Reshaping a minibinder against a Panacea domain protein

The target is an antitoxin SocA-like Panacea domain-containing protein, and its sequence here may represent a single domain. The binding site combines an exposed β-strand, a neighbouring helical surface and a hydrophobic pocket bordered by a loop.

Target sequence: MAYSALAVANAFIERAKEGKLAGLTPMKLQKLLFYTQSWHLRERELPLMDDHFARWQYGPVIPSLYHELKSYGSRPVTSLLSNLKPDVEDIVFVTPRIPESDTYAHRLIDRIINKYGKWSGTQLSNLSHEEGTAWALRGADGSAIDWKEMAQLIHPKSRNRE

Starting binder, 88 residues: LPRVRIFDGDEDSGDEPSAEELEEAIEHVLPKMARRLEAFLNADDDDDDDGFGGPDPETEEELLRFMSRRLRFLRVLIVNYLIQLARQ

Predicted complex (target, then binder):
């Protein structure tokens, strides 16, 4: 079962609050989520997050999350994300989280931080633009990035020599 | 009167969250609304690109829809909060 993007984002925000991830701006958070989903799709053939990534000018973005983070501008995200929603006759306020029992998801997030976490949001944006990547197949046309493309085209083949 | 349930991950307040839990929820929601409004108002000043290069700026209608939904929820939170205070 896929998580909300907010739950996965909160896992990164918690790590940033613990000092394990620096400079977690909205741009950086979006790109880390993109690579988390991409590697999860490659490794498990199922999405970690049920939201889609759209092809925006500076790389892949979850649009609903963009609106949630807009007030931060380019400042680091410092608070967990919550959602208010109706539930039949009631109101539900949720701070969603990846449960501790999902050790695979938490280890994946730690691997993403180890691999990408020292890069700035701008650097990760540039990385996502490289020819041969999923985003680059259509560029900034606003379309959703297909999961198969995300799994298969994480980085160009030339980068595999790194 | 609609009731409120508060979740932190799997932790559930149940049918009657405490006054403290409700106050905390209000303190989370209200500044978010204020900052969303500020961002909308400042979007016109110099088209300060937020570095995402997304579609056109948020429209007034989109903002009002967001605010209207949040105001309905905020009213319910506040009423539940005041009820819990009265019960203390």
């Amino acid at each position: 079962m896929a998580y909300s993007a907010l739950a996965v984002a909160n896992a990164f925000i918690e790590r940033a609050k613990e000092g394990k991830l620096a400079g977690l701006t909205p741009m950086k958070l979006q790109k880390l989520l993109f690579y988390t989903q991409s590697w999860h799709l490659r490794e498990r053939e199922l999405p970690l997050m049920d939201d889609h990534f759209a092809r925006w000018q500076y790389g892949p973005v979850i649009p609903s999350l963009y609106h949630e983070l807009k007030s931060y501008g380019s400042r680091p995200v410092t608070s967990l994300l919550s959602n208010l929603k109706p539930d039949v006759e009631d109101i539900v306020f949720v701070t969603p989280r990846i449960p501790e029992s999902d050790t695979y998801a938490h280890r994946l997030i730690d691997r993403i931080i180890n691999k990408y976490g020292k890069w700035s949001g701008t650097q990760l944006s540039n990385l996502s633009h490289e020819e041969g990547t999923a985003w680059a197949l259509r560029g900034a046309d606003g379309s959703a990035i297909d999961w198969k493309e995300m799994a298969q085209l994480i980085h160009p083949k030339s980068r595999n020599r790194e | 009167l609609p009731r409120v349930r508060i979740f932190d991950g799997d932790e559930d307040s149940g049918d009657e969250p405490s006054a403290e839990e409700l106050e905390e929820a209000i303190e989370h929601v209200l500044p978010k609304m204020a900052r969303r409004l500020e961002a909308f108002l400042n979007a016109d000043d110099d088209d300060d690109d937020d570095g995402f290069g997304g579609p056109d700026p948020e429209t007034e209608e989109e903002l009002l829809r967001f605010m209207s939904r949040r105001l309905r929820f905020l009213r319910v939170l506040i009423v539940n909060y005041l009820i819990q205070l009265a019960r203390q």

All structures and outcomes here are computed by structure prediction, with no experimental measurement of binding.

In the starting design, the binder's N-terminal strand pairs with target I91, F93 and T95. Its first helix crosses target F93, L84 and E68, while its second lies against target L84 to P86 and I91. A loop between the helices places binder F52 among target P26, M27, Q30, W56, V61 and Y66. Each mutant is compared with its parent, the best design up to that point, and all edited positions belong to the binder.

1. Changing G to M at position 53 is predicted to diminish binding sharply. In the parent, this loop glycine follows F52 and forms a backbone hydrogen bond with target Q57. The mutant has no reliably modelled binding mode. Glycine can adopt backbone angles that other residues find costly, so the loop may need it to turn here. The edit is discarded.

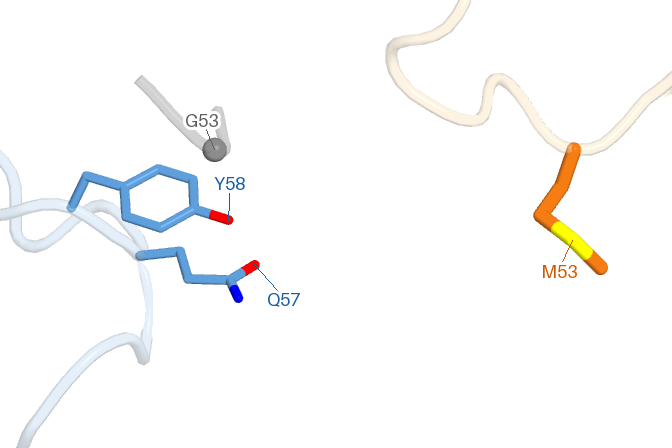
G to M at position 53 near target Q57 and Y58, with the mutant overlaid on the parent's pose; the old side chain is gray, the new one orange and target residues blue. Each close-up shows one of several predicted models, with close polar atoms joined by dashes; the text counts only contacts that most of the models share.

2. The mutant with R to A at position 5 and R to I at position 36 underperforms in silico. Binder R5 pairs through its backbone with target I91 and F93, while R36, in the first helix, only grazes target H67. The mutant cannot be placed with confidence. Alanine's modest strand preference could matter, as could removing positive charge, but the two edits cannot be separated. Neither is kept.

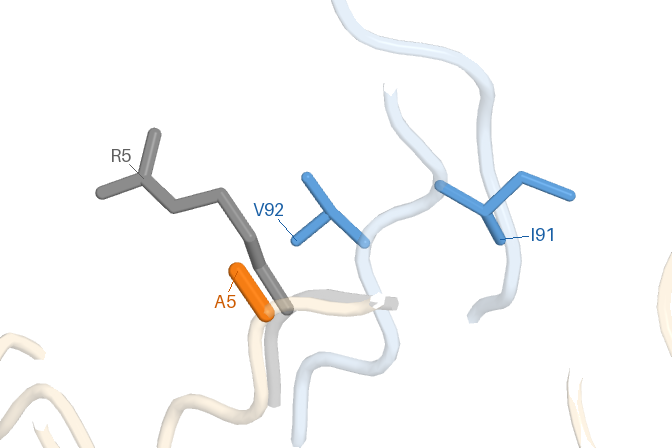
R to A at position 5, with target I91 and V92.

3. With F to L at position 7, predicted binding is essentially unchanged. Both side chains rest against target V92 and V94, and the backbone bonds to target F93 and T95 persist. Elsewhere, binder R3 gains a salt bridge to target D90, and binder K32 loses a hydrogen bond to the backbone of target S82. An aliphatic group seems to cover the valines as well as a ring does. The parent keeps F7.

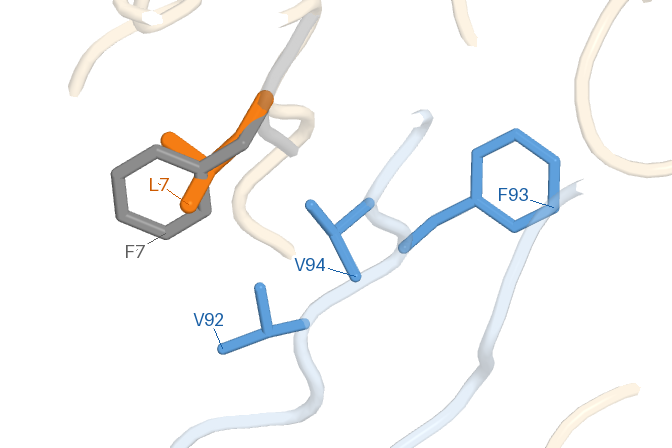
F to L at position 7, beside target V92, F93 and V94.

4. Replacing H with V at position 28 has a neutral predicted effect. From the first helix, histidine touches target S82 and F93, whereas the shorter valine reaches only F93. The histidine's contact with S82 therefore appears to contribute little. Valine is not adopted.

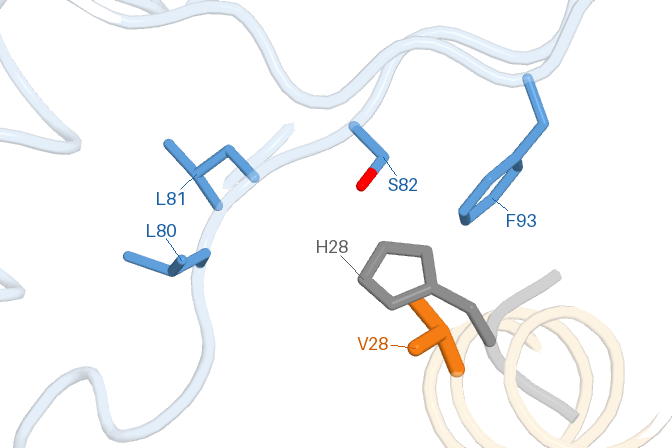
H to V at position 28, facing target L80, L81, S82 and F93.

5. Changing H to Y at position 28 is predicted to boost binding substantially. Tyrosine retains the contacts with target S82 and F93, extends to L81, and hydrogen bonds to E68 and the backbone of S82. Binder K32 switches its backbone partner from target S82 to E68, and binder L77 loses contact with target L84. A large ring with a polar tip probably suits a spot where hydrophobic surface adjoins hydrogen-bonding groups, a combination that neither histidine nor valine exploits. This mutant becomes the parent.

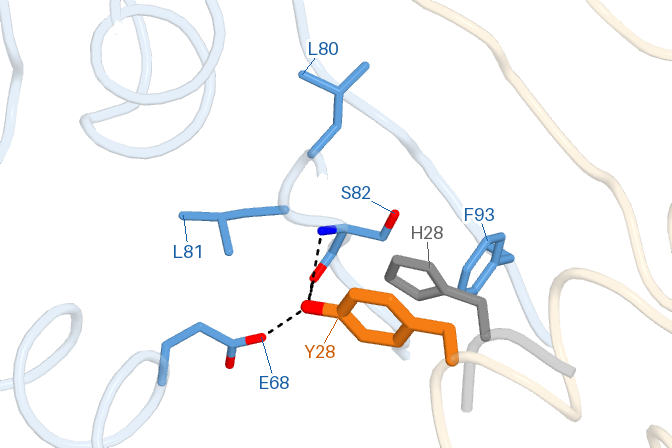
H to Y at position 28, among target E68, L80, L81, S82 and F93.

6. The edit D to E at position 56 makes no appreciable difference in silico. Neither acid makes sustained contact with the target from this loop position. Adding a methylene group while preserving the charge presumably alters little at the interface, and D56 stays.

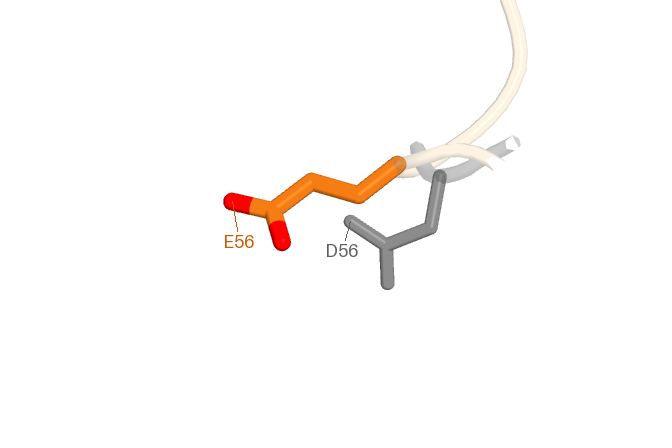
D to E at position 56, with no target residue near enough to be drawn.

7. Combining P to R at position 2 with G to M at position 53 has a strongly negative predicted effect. In the parent, binder P2 merely brushes target E89 and D90, and G53 bonds to the backbone of target Q57. Arginine might complement those acids, but no dependable complex emerges to show it. The methionine edit alone gave a similar outcome in mutant 1 and could account for this one. Both edits are dropped.

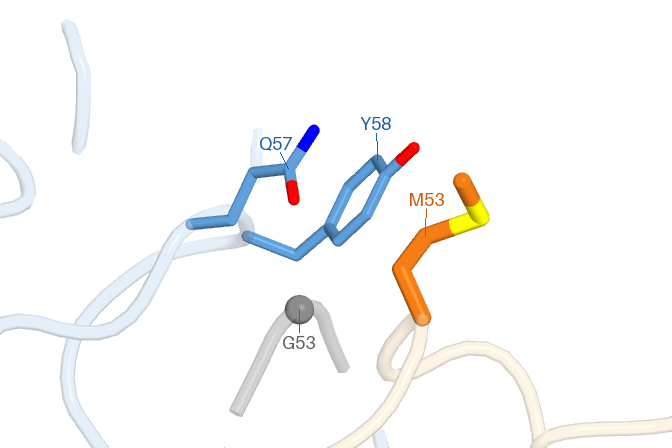
G to M at position 53, next to target Q57 and Y58.

8. The mutant carrying F to I at position 7 and D to G at position 50 performs about as well as its parent in silico. Isoleucine, like leucine, preserves the strand pairing and the contact with target V92 and V94. In the loop, glycine gives up the aspartate's hydrogen bond and packing with target Y66, leaving only a faint contact with target S74. The interaction with Y66 looks dispensable, although one edit could be offsetting the other. The parent is retained.

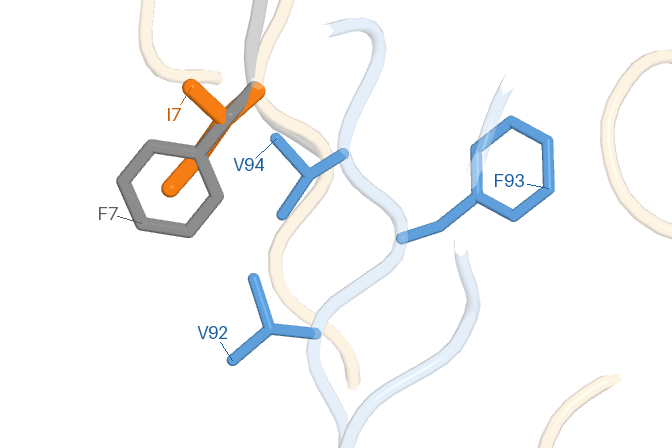
F to I at position 7, alongside target V92, F93 and V94.

9. Changing R to N at position 35 is expected neither to help nor to hurt. This arginine in the first helix touches target S71 and hydrogen bonds to its backbone, but it also lies near the like charge of target R75. Asparagine still touches S71 while losing both the bond and the repulsion, changes that may cancel. R35 remains.

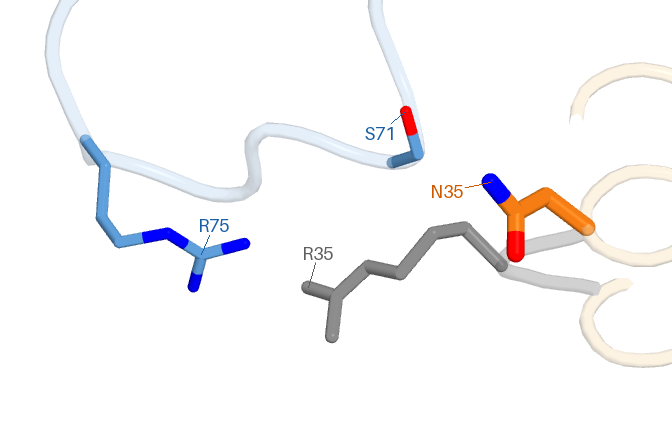
R to N at position 35, near target S71 and R75.

10. The edit G to M at position 53, now made alone in the Y28 parent, underperforms by a wide margin in silico. Methionine loses the backbone bond to target Q57 and makes only marginal contact with target W56. Binder F52 loses its contact with target Q30 and its backbone bond to Y58, and binder K32 loses its bond to the backbone of target E68. This pattern suggests that a side chain at 53 distorts the loop and disturbs the seating of F52. Glycine stays.

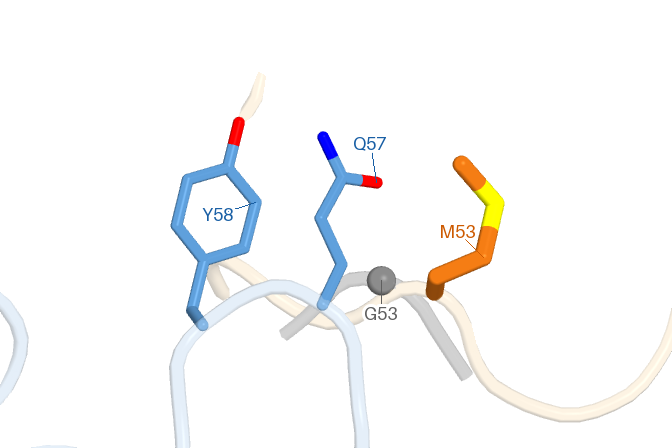
G to M at position 53 in the Y28 parent, with target Q57 and Y58.

11. Together, R to F at position 5 and F to D at position 7 are expected to hurt binding. Both positions keep their backbone pairing. However, phenylalanine at 5 trades a salt bridge with target D87 for contact with D90, and aspartate at 7 touches target V94 but no longer V92. Further along, the salt bridge from binder D8 to target R97 disappears, as does the backbone bond from binder G9 to target T95. A charge is a poor chemical match for valines, and a ring cannot replace an ion pair, so either edit may be responsible. Neither is carried forward.

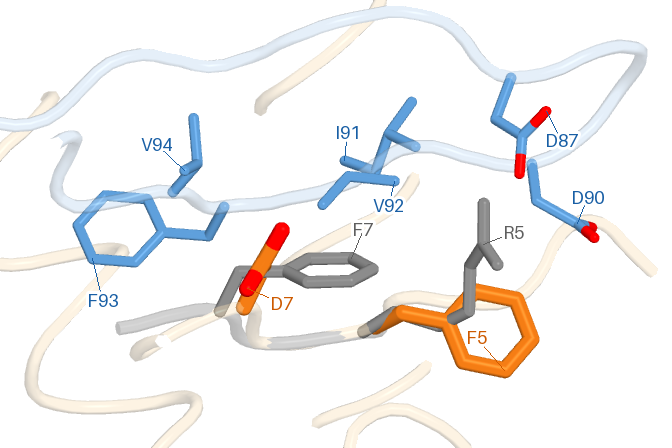
R to F at position 5 and F to D at position 7, along target D87 and D90 to V94.

12. For Y to H at position 28 with R to N at position 70, the predicted effect is negative. Histidine still meets target S82 and F93 but lacks tyrosine's hydrogen bonds and its reach to L81. Binder K32 also loses its bond to the backbone of target E68. In the second helix, binder R70 only skims target E68 and L84, and asparagine makes no lasting contact. Given mutant 5, the reversal at 28 is the likelier cause, though the second edit is not tested alone. The parent stands.

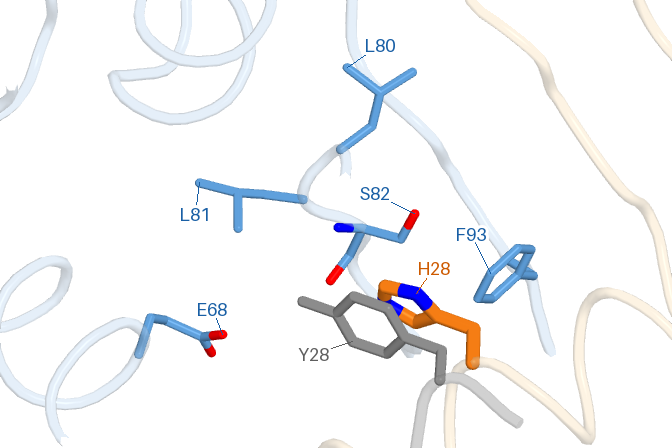
Y to H at position 28, opposite target E68, L80, L81, S82 and F93.

13. Changing P to Q at position 55 is predicted to diminish binding. Glutamine touches target W56, as proline does, but the backbone bond between binder F52 and target Y58 is lost. Proline restricts backbone rotation and may hold the loop in a useful shape, which simple contact with the tryptophan would not replace. The edit is rejected.

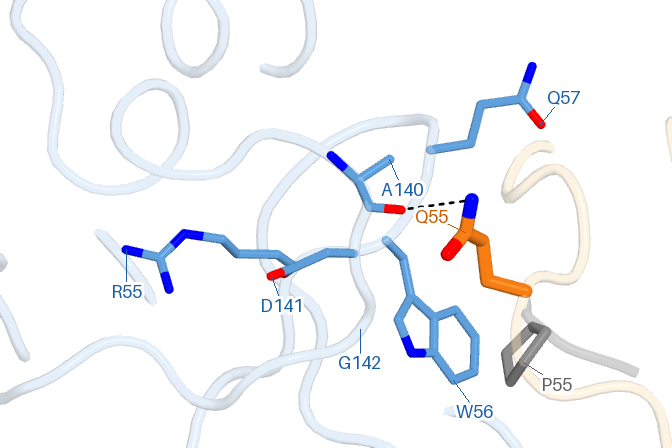
P to Q at position 55, with target R55, W56, Q57 and A140 to G142.

14. The mutant with P to Y at position 55 underperforms in silico. Tyrosine leaves target W56 and lies against target Y66 and K70 instead. These new contacts apparently fail to make up for proline's rigidity or its fit against W56. With both a polar and an aromatic replacement faring worse, P55 is kept.

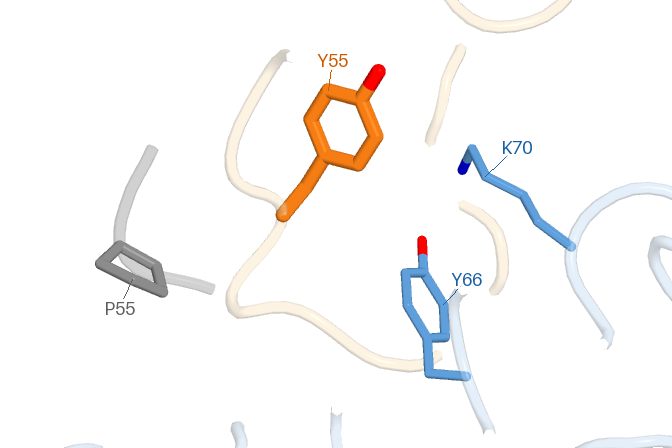
P to Y at position 55 near target Y66 and K70, with the parent overlaid on the mutant's pose.

15. With A to I at position 25 and G to N at position 54, the mutant greatly outperforms its parent in silico. Isoleucine, in the first helix, meets target F93 as alanine does but offers more hydrophobic surface. In the loop, glycine hardly reaches target W56, whereas asparagine nestles against both W56 and Y66. Asparagine also tolerates many of glycine's backbone angles, so it may add contact without straining the turn. Either edit or both could produce the gain. Binder I6 loses contact with target F93, and binder F52 loses its backbone bond to target Y58, so that bond alone is unlikely to explain mutants 10 and 13. Both edits pass into the new parent.

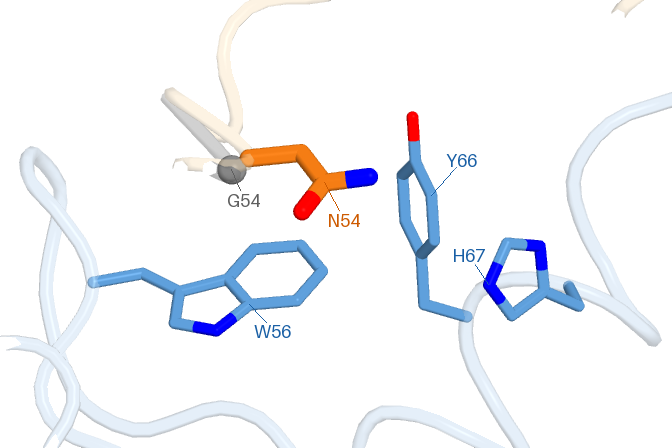
G to N at position 54, beside target W56, Y66 and H67.

16. Pairing P to Q at position 55 with D to E at position 56 is expected to hurt binding severely. In the parent, binder P55 rests against target W56, while binder D56 has no steady partner. The mutant's placement is too uncertain to assign contacts. The separate results of mutants 6 and 13 point toward the loss of proline as the cause. Neither edit is kept.

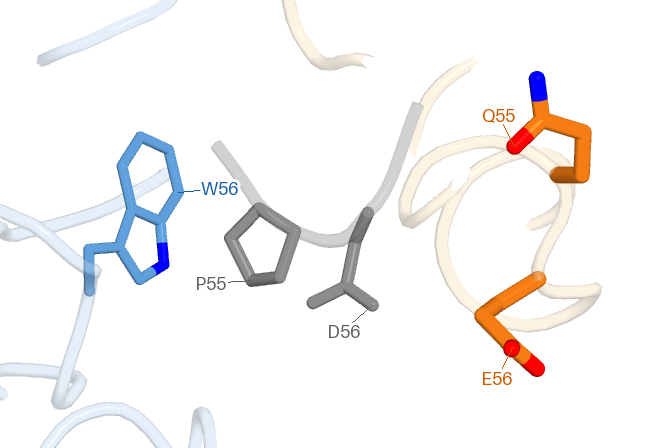
P to Q at position 55 and D to E at position 56 near target W56, with the mutant overlaid on the parent's pose.

17. On its own in this parent, P to Q at position 55 has a large negative predicted effect. Proline's contact with target W56 gives way to a complex that cannot be modelled reliably. This edit is therefore sufficient to explain mutant 16. The penalty exceeds that in mutant 13, perhaps because N54 relies on proline to position it, although no contacts are available to confirm this. The parent is unchanged.

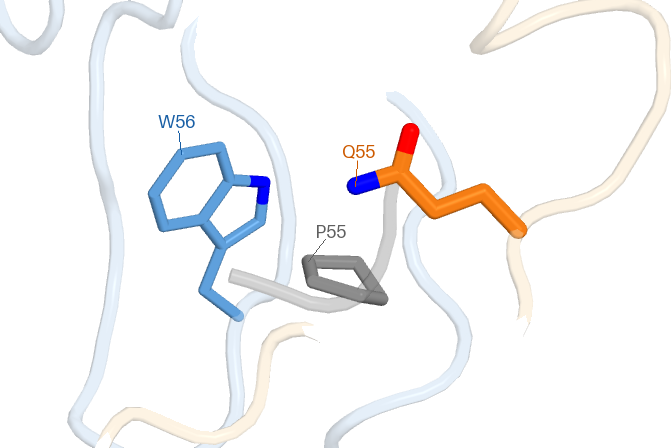
P to Q at position 55 near target W56, with the mutant overlaid on the N54 parent's pose.

The best design overall is mutant 15, which carries A to I at position 25, H to Y at position 28 and G to N at position 54. It far outperforms the starting design in silico, and its interface is predicted with confidence.

Final binder: LPRVRIFDGDEDSGDEPSAEELEEIIEYVLPKMARRLEAFLNADDDDDDDGFGNPDPETEEELLRFMSRRLRFLRVLIVNYLIQLARQ

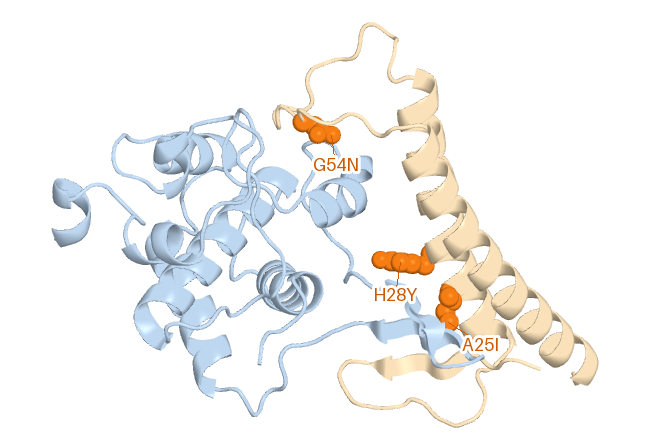
The final complex, with the target in pale blue, the binder in pale orange and the side chains that differ from the start as orange spheres.

Along the target's exposed strand, the predictions favor backbone pairing from binder positions 3, 5, 7 and 9. Position 7 suits a hydrophobic residue over target V92 and V94, with F, L and I all tolerated, while binder R5 and D8 complement target D87 and R97. Mutants that remove R5, one of them also placing an acid at 7, fare worse, though always with paired edits.

On the helices, the clearest predicted preference is tyrosine at position 28, offering a ring to target F93 and a hydrogen bond to the backbone of S82. Its bond to target E68 is absent from the final model, where binder K32 engages that acid. Binder I25, V29, F73, V76 and L77 cover the hydrophobic surface around target L84, I91 and F93, although only position 25 among these was varied.

At the pocket, the favored designs keep the untested binder F52 in place, followed by glycine at 53, asparagine at 54 against target W56 and Y66, and proline at 55. The support for N54 is shared with I25. Positions 35, 50 and 56 appear more forgiving. Above all, the predictions argue against putting a bulky side chain at 53 or replacing the proline at 55, since this part of the target seems to select for the shape of the loop as much as for its side chains.